The target was an HPr-family phosphocarrier from Rhodospirillales: MEEDAMAIRLDPQGLRFWQAAAVASPSDMAGAGESAATPAANPLLLRSTLRITNSRGLHARAAAKLVSLAERFSACLTVSRDGQKVPACSIMGLMMLGAGKGSEVVVEAEGWDAREALDAVAGLIEAGFHED

The starting design was a 69-residue minibinder: PSDEEFIRMVIEVGKALLEEFKEDGDVEVIIVFHFIRDKNGERRVNMAEIYIYDENGNELEHVQEYFPQ

In silico complex, binder last:
């Protein structure tokens, strides 16, 4: 009984019922997500400053897209705003940055595919998370 | 945060995702909390998964959120 899980289903009428499933769909990504160590000026660290252009900014749907994109790479990605740095793999962290339209964020990437990861994230942000 | 605060925050994220994704059509949001036992045998939340499915059961998004350490 080392692991157990609890599943909750949300629908438009709210939280109507719990479905306590004994088995949940286990999807275990590498759990090295929360390590907010700030490396000093590391020349192997790629960095880009990007401006949020979509009307709703880094809201829940935009953050989910960014997390999903970031998880496709091996690079360690972080997003910073106003001195707050969060891992790009944390949807709650991204939302808590409060980055609205016009905000500047700094994305840092480190790893063998850091250039590709940074380019992809920058593209998503520059496309306004594909929102009007 | 406490385990209870984490759970509450993830549920709020799931609600926001439900509202925002349904702009494109009917969706379903499933949140799965995973628990482990610590060295004292106490049940602690380890991480949460949020799944978003369209009306046909196709997965639109799947994100994970680990309990902060």
């Amino acid at each position: 009984m080392e692991e157990d899980a609890m599943a909750i289903r949300l629908d438009p009428q709210g939280l109507r019922f719990w479905q306590a499933a004994a088995v949940a769909s286990p999807s275990d990504m590498a759990g090295a997500g929360e390590s907010a160590a700030t490396p000093a000026a590391n020349p192997l660290l790629l960095r880009s400053t990007l401006r949020i252009t979509n009307s709703r900014g880094l809201h829940a749907r935009a953050a989910a897209k960014l997390v999903s994109l970031a998880e496709r790479f091996s690079a360690c990605l972080t997003v910073s705003r106003d001195g707050q740095k969060v891992p790009a793999c944390s949807i709650m962290g991204l939302m808590m940055l409060g980055a609205g339209k016009g905000s500047e964020v700094v994305v840092e990437a480190e790893g063998w595919d850091a250039r590709e990861a940074l380019d992809a994230v920058a593209g998503l942000i520059e496309a306004g998370f594909h929102e009007d | 945060p406490s385990d209870e605060e984490f759970i509450r925050m993830v549920i709020e994220v799931g609600k926001a995702l439900l509202e925002e994704f349904k702009e494109d059509g009917d969706v379903e949001v499933i949140i799965v909390f995973h628990f482990i036992r610590d060295k004292n045998g106490e049940r602690r939340v380890n991480m949460a998964e949020i799944y978003i499915y369209d009306e046909n059961g196709n997965e639109l998004e799947h994100v994970q959120e680990y309990f902060p350490q």

The site had two main parts. The binder's first strand paired with the target's strand from Asp4 to Leu10, while its first helix and third strand covered a largely helical surface, including Ala60, Arg61, Val67, Ile91 and Met92. All structures and effects on binding described here were computed, not measured.

## Round 1: Glu49 to Asp

Modeling suggested that mutating Glu49 to Asp raised the binder's affinity. This second-strand glutamate had only grazed target Ser27, and the shorter aspartate made no stable contact, so the position's own contacts did not explain the gain. Packing shifted elsewhere, with binder Phe35, for example, picking up target Ala5. This variant became the reference, the best design so far and the basis for further mutations.

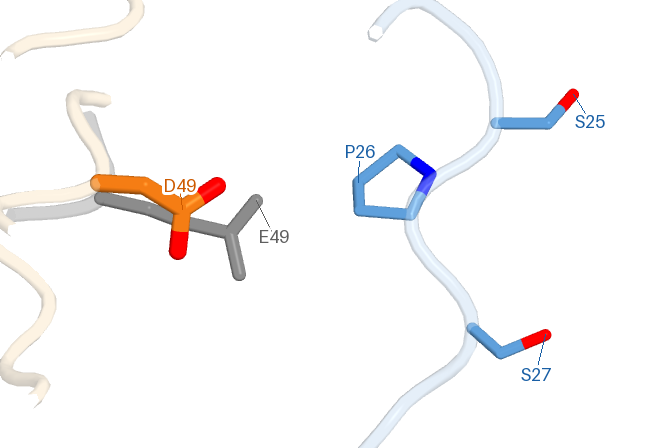
Glu49 (gray) to Asp (orange), with target Ser25, Pro26 and Ser27 (blue). Here and below, any dashes link polar atoms that lie close in one sampled model; the description keeps to bonds found in a majority of the models.

## Round 2: Val29 to Ser

Once Val29 was changed to Ser, the predicted interaction was severely weakened. Both residues, in the first strand, made a backbone hydrogen bond with target Leu10 and lay against it. A small polar side chain was probably a poor partner for that leucine, and serine also favors strands less than valine does.

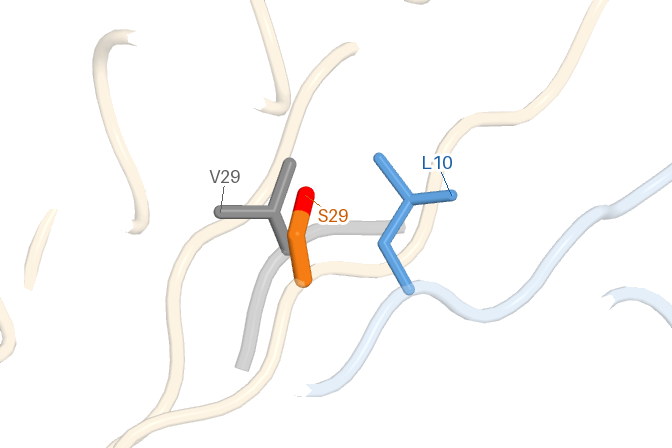
Val29 to Ser, with target Leu10.

## Round 3: Glu28 to Thr

For Glu28 to Thr, the computed change in binding was negligible. This first-strand position gave up a salt bridge with target Arg9 and contact with Asp11, and rested against Arg9 instead. A new salt bridge between binder Glu23 and target Arg61 may have compensated. The reference kept Glu28.

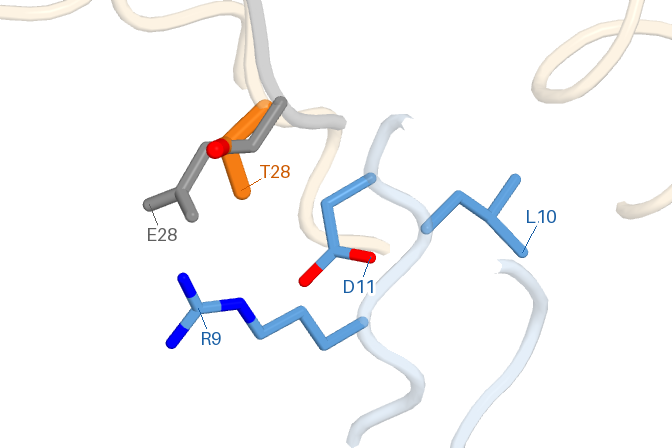
Glu28 to Thr, with target Arg9, Leu10 and Asp11.

## Round 4: Val32 to Phe

Val32 to Phe had essentially no effect on predicted affinity. The first-strand valine had touched target Val23, whereas the ring met Ala7 and Ala20. Trading one nonpolar patch for another apparently offered little, and valine stayed.

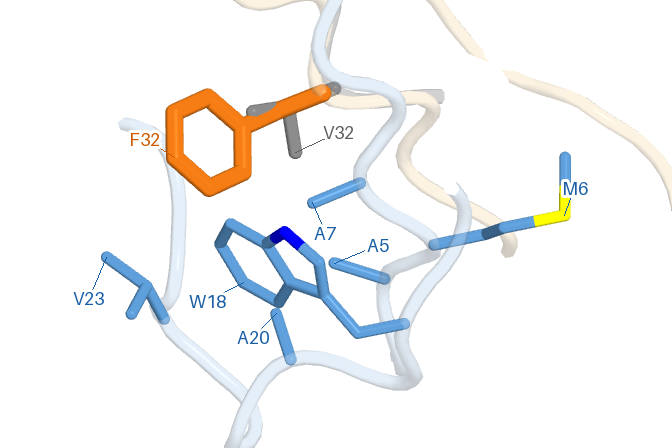
Val32 to Phe, with target residues including Ala7, Ala20 and Val23.

## Round 5: Ile30 to Tyr

Ile30 to Tyr seemed neutral for binding in the model. Tyrosine preserved this first-strand position's contact with target Arg9 and also reached Trp18, while binder Glu28 lost touch with target Asp11. The extra reach brought no net benefit, so the mutation was dropped.

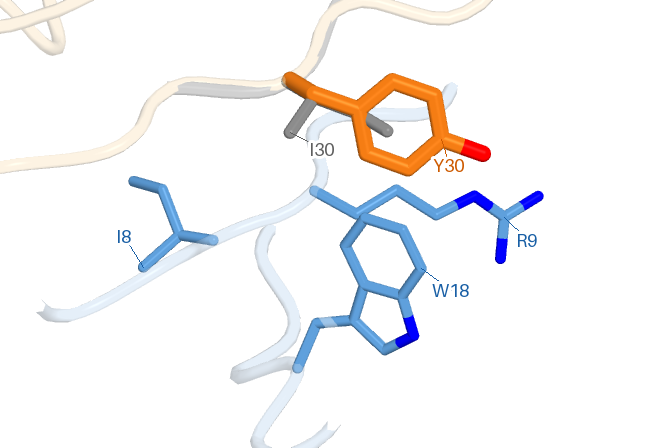
Ile30 to Tyr, with target Ile8, Arg9 and Trp18.

## Round 6: Ile36 to Phe

Modeling indicated that the binder retained its affinity upon mutation of Ile36 to Phe. Neither side chain engaged the target consistently from this first-strand position, which likely explained the indifference. The reference was unchanged.

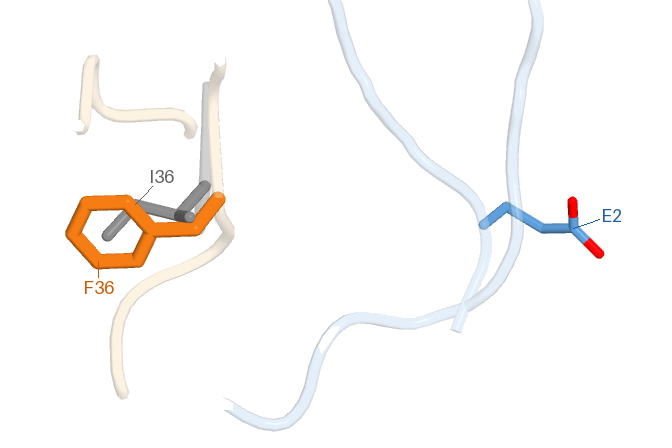
Ile36 to Phe, with target Glu2.

## Round 7: Leu17 to Tyr

With Leu17 changed to Tyr, the modeled interaction was badly undermined. Leucine, in the first helix, had nestled against target Ala60 and Ile91. The variant could not be placed reliably on the target, so its contacts were unknown, but a bulky ring with a hydroxyl may not have fitted that nonpolar spot.

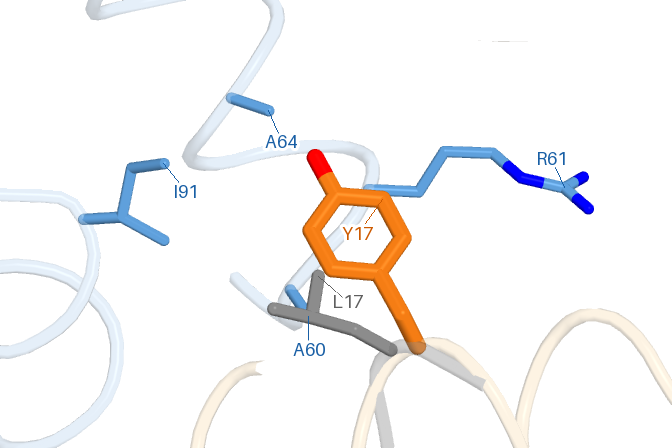
Leu17 to Tyr, with target Ala60, Arg61, Ala64 and Ile91.

## Round 8: Ala16 to Ile

For Ala16 to Ile, the predicted change in binding was a large decrease. This first-helix alanine had just brushed target Ala60, and the mutant gave no trustworthy arrangement of the complex. Light contact need not mean spare room: isoleucine may have crowded the interface, and it also suits helices less well.

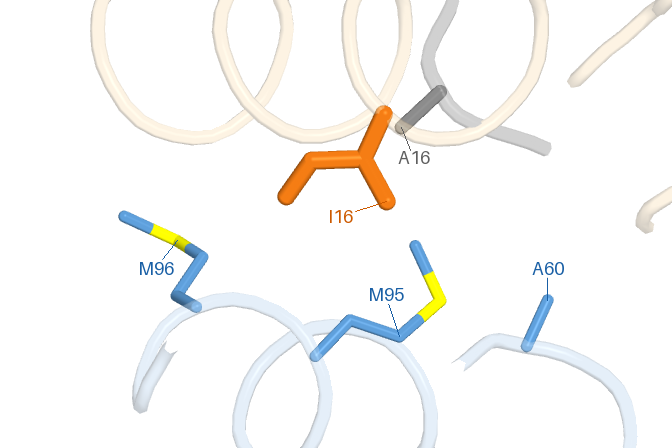
Ala16 to Ile, with target Ala60, Met95 and Met96.

## Round 9: Phe21 to Tyr and Glu61 to Met

Together, Phe21 to Tyr and Glu61 to Met were favorable for predicted binding. In the first helix, tyrosine leaned on target Arg61 as phenylalanine had. In the third strand, methionine replaced a hydrogen bond to target Ser68 with packing against Ala64, which binder Val63 stopped touching. A nonpolar chain plausibly suited that alanine, but neither mutation was tested alone. Both entered the reference, joining Asp49.

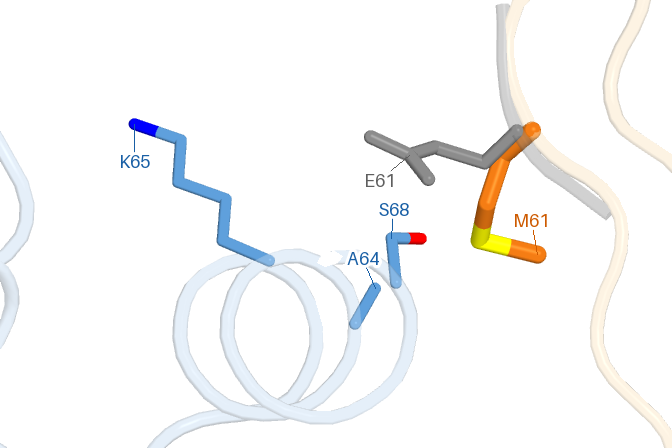
Glu61 to Met, with target Ala64, Lys65 and Ser68.

## Round 10: Val63 to Asn

Val63 to Asn appeared to hurt computed binding greatly. The third-strand valine had rested on target Val67, whereas asparagine touched Ile91 and hydrogen-bonded to the backbone of Cys89. Binder Met61 also lost target Ala64. The new bond probably could not repay the cost of placing an amide among nonpolar residues.

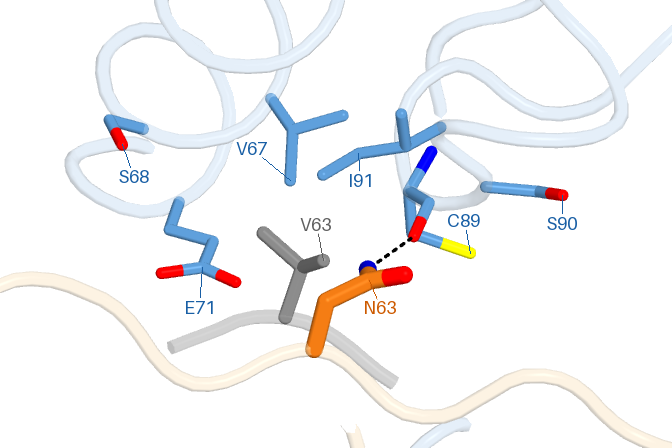
Val63 to Asn, with target residues including Val67, Cys89 and Ile91.

## Round 11: Glu65 to Tyr

Modeling suggested that Glu65 to Tyr cost the binder much of its affinity. From the third strand, glutamate had hydrogen-bonded to target Ser90 and the backbone of Ile91 and Met92. Tyrosine kept the bonds to Ser90 and Met92 but not Ile91, and binder Val13 and Leu17 lost target Met95 and Ile91, respectively. A carboxylate suits the exposed backbone amides where a helix begins, a role the ring likely filled poorly.

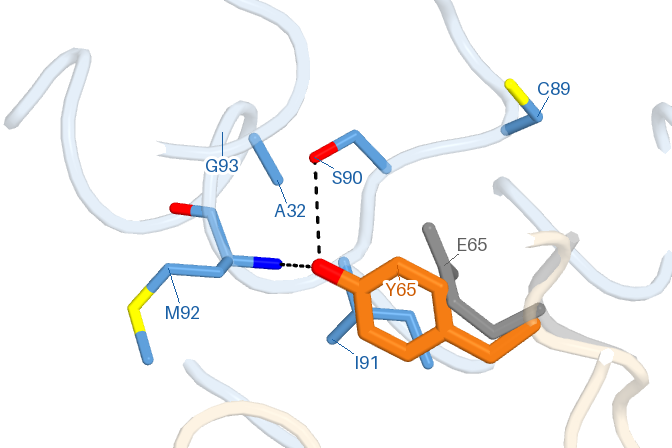
Glu65 to Tyr, with the old binder overlaid on the new pose, near target Ser90, Ile91 and Met92.

## Round 12: His34 to Arg and Met61 to Arg

Once His34 to Arg and Met61 to Arg were introduced, the predicted interaction was far weaker. In the first strand, marginal contact with target Asp4 and Ala5 gave way to a salt bridge with Glu3. The binder's new Arg61 left target Ala64 for a hydrogen bond with Ser68 and a salt bridge with Glu71. Salt bridges thus did not guarantee improvement, though the loss could not be assigned to either mutation.

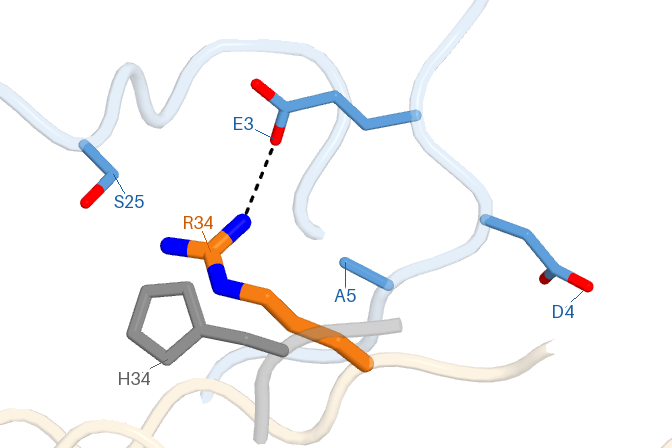
His34 to Arg, with target Glu3, Asp4, Ala5 and Ser25.

## Round 13: Arg43 to Lys

Arg43 to Lys registered no appreciable change in computed binding. Both second-strand residues lay against target Asp4 and formed a salt bridge with it, suggesting that either positive charge would serve. The reference kept arginine.

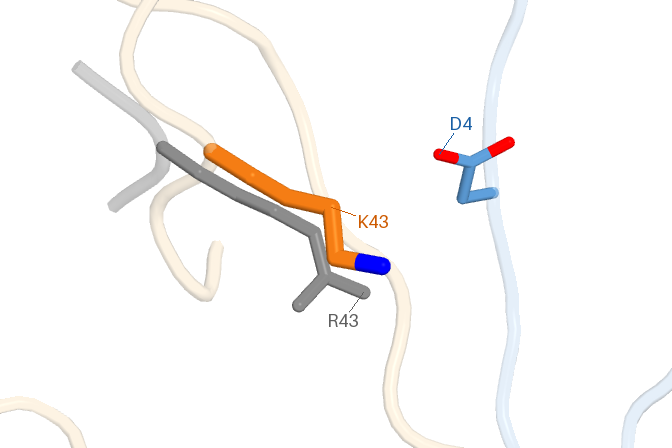
Arg43 to Lys, with target Asp4.

## Round 14: Ile31 to Arg

Ile31 to Arg was strongly unfavorable for modeled affinity. The first-strand isoleucine had shared a backbone hydrogen bond with target Ile8, while arginine only skimmed Ile8 and Arg9. The binder shifted, its Ile11 losing target Ile8 and its Leu18 losing target Leu10 and Asp11. The long, charged chain probably disturbed the packing that supported the paired strands.

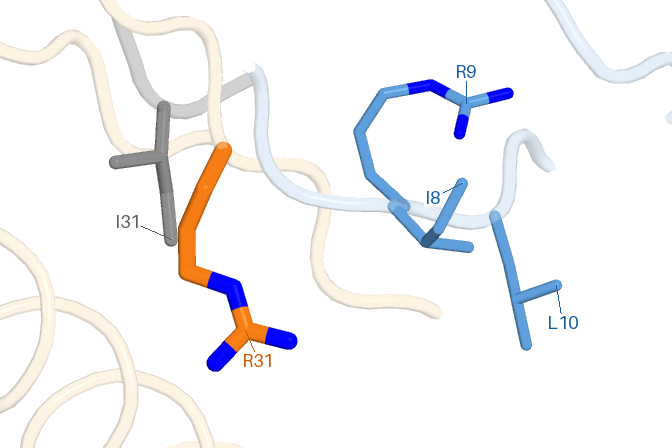
Ile31 to Arg, with target Ile8, Arg9 and Leu10.

## Round 15: Val63 to Ile

Val63 to Ile seemed to help binding in the prediction. Isoleucine kept valine's contact with target Val67 and extended it to Ala64, Ser68 and Ile91. Binder Met61 also gained target Lys65, although binder Glu65 lost its bond to the backbone of target Met92. Unlike asparagine, a slightly larger nonpolar chain apparently filled this space well. The mutation joined the reference.

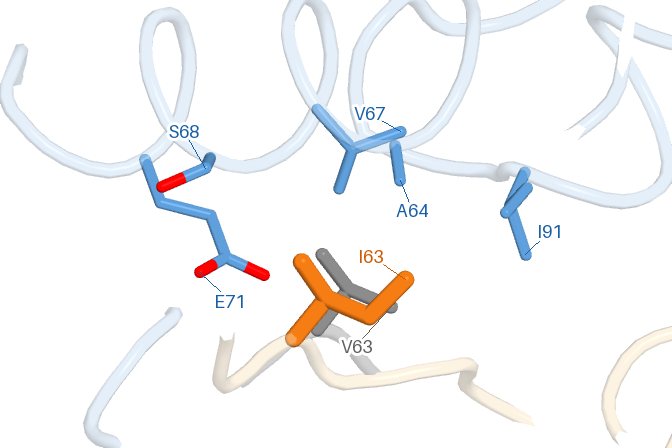
Val63 to Ile, with target Ala64, Val67, Ser68, Glu71 and Ile91.

## Round 16: Gln64 to Arg

Modeling suggested that Gln64 to Arg left affinity about the same. The third-strand glutamine had bonded to target Glu71 through its own backbone, whereas arginine made only glancing contact with Glu71 and Cys89. That bond apparently mattered little, and the reference kept glutamine.

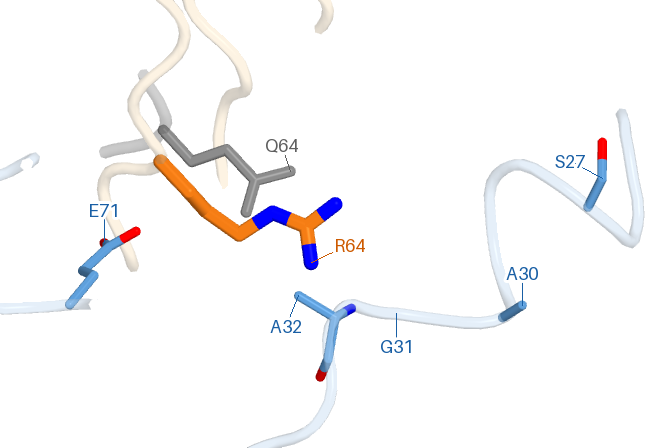
Gln64 to Arg, with target residues including Ser27, Ala30 and Glu71.

## The resulting design

The best design combined Phe21 to Tyr, Glu49 to Asp, Glu61 to Met and Val63 to Ile, and was predicted to bind far better than the start.

Its sequence was: PSDEEFIRMVIEVGKALLEEYKEDGDVEVIIVFHFIRDKNGERRVNMADIYIYDENGNELMHIQEYFPQ

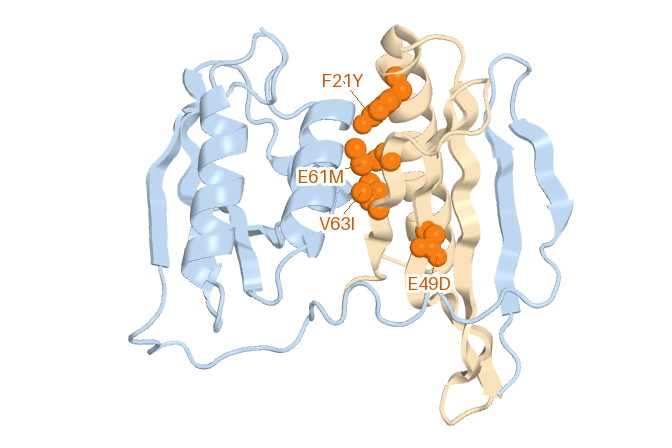
The final complex, with the target pale blue, the binder pale orange and the mutated side chains as orange spheres.

The predictions favored a binder whose Val29, Ile31, Phe33 and Phe35 paired with the target's strand, with nonpolar side chains at 29 and 31 rather than serine or arginine, respectively. Arginine or lysine at 43 served target Asp4 equally well.

In the binder's first helix, Phe6, Met9 and Val13 covered target Met92, while Glu20, Glu23 and Asp24 met target His59, Arg56 and Arg61, respectively, though these positions were never varied. The predictions favored keeping Ala16 and Leu17 over adding bulk.

In the third strand, they favored isoleucine at 63 over valine, and especially over asparagine, and glutamate rather than tyrosine at 65, beside target Ser90 and Ile91. Binder Met61 and Tyr21 were supported only as a pair, and Asp49 helped without a clear structural reason. Overall, the modeled interface rewarded snug nonpolar packing and intact strand pairing, and disfavored polar contacts gained at their expense.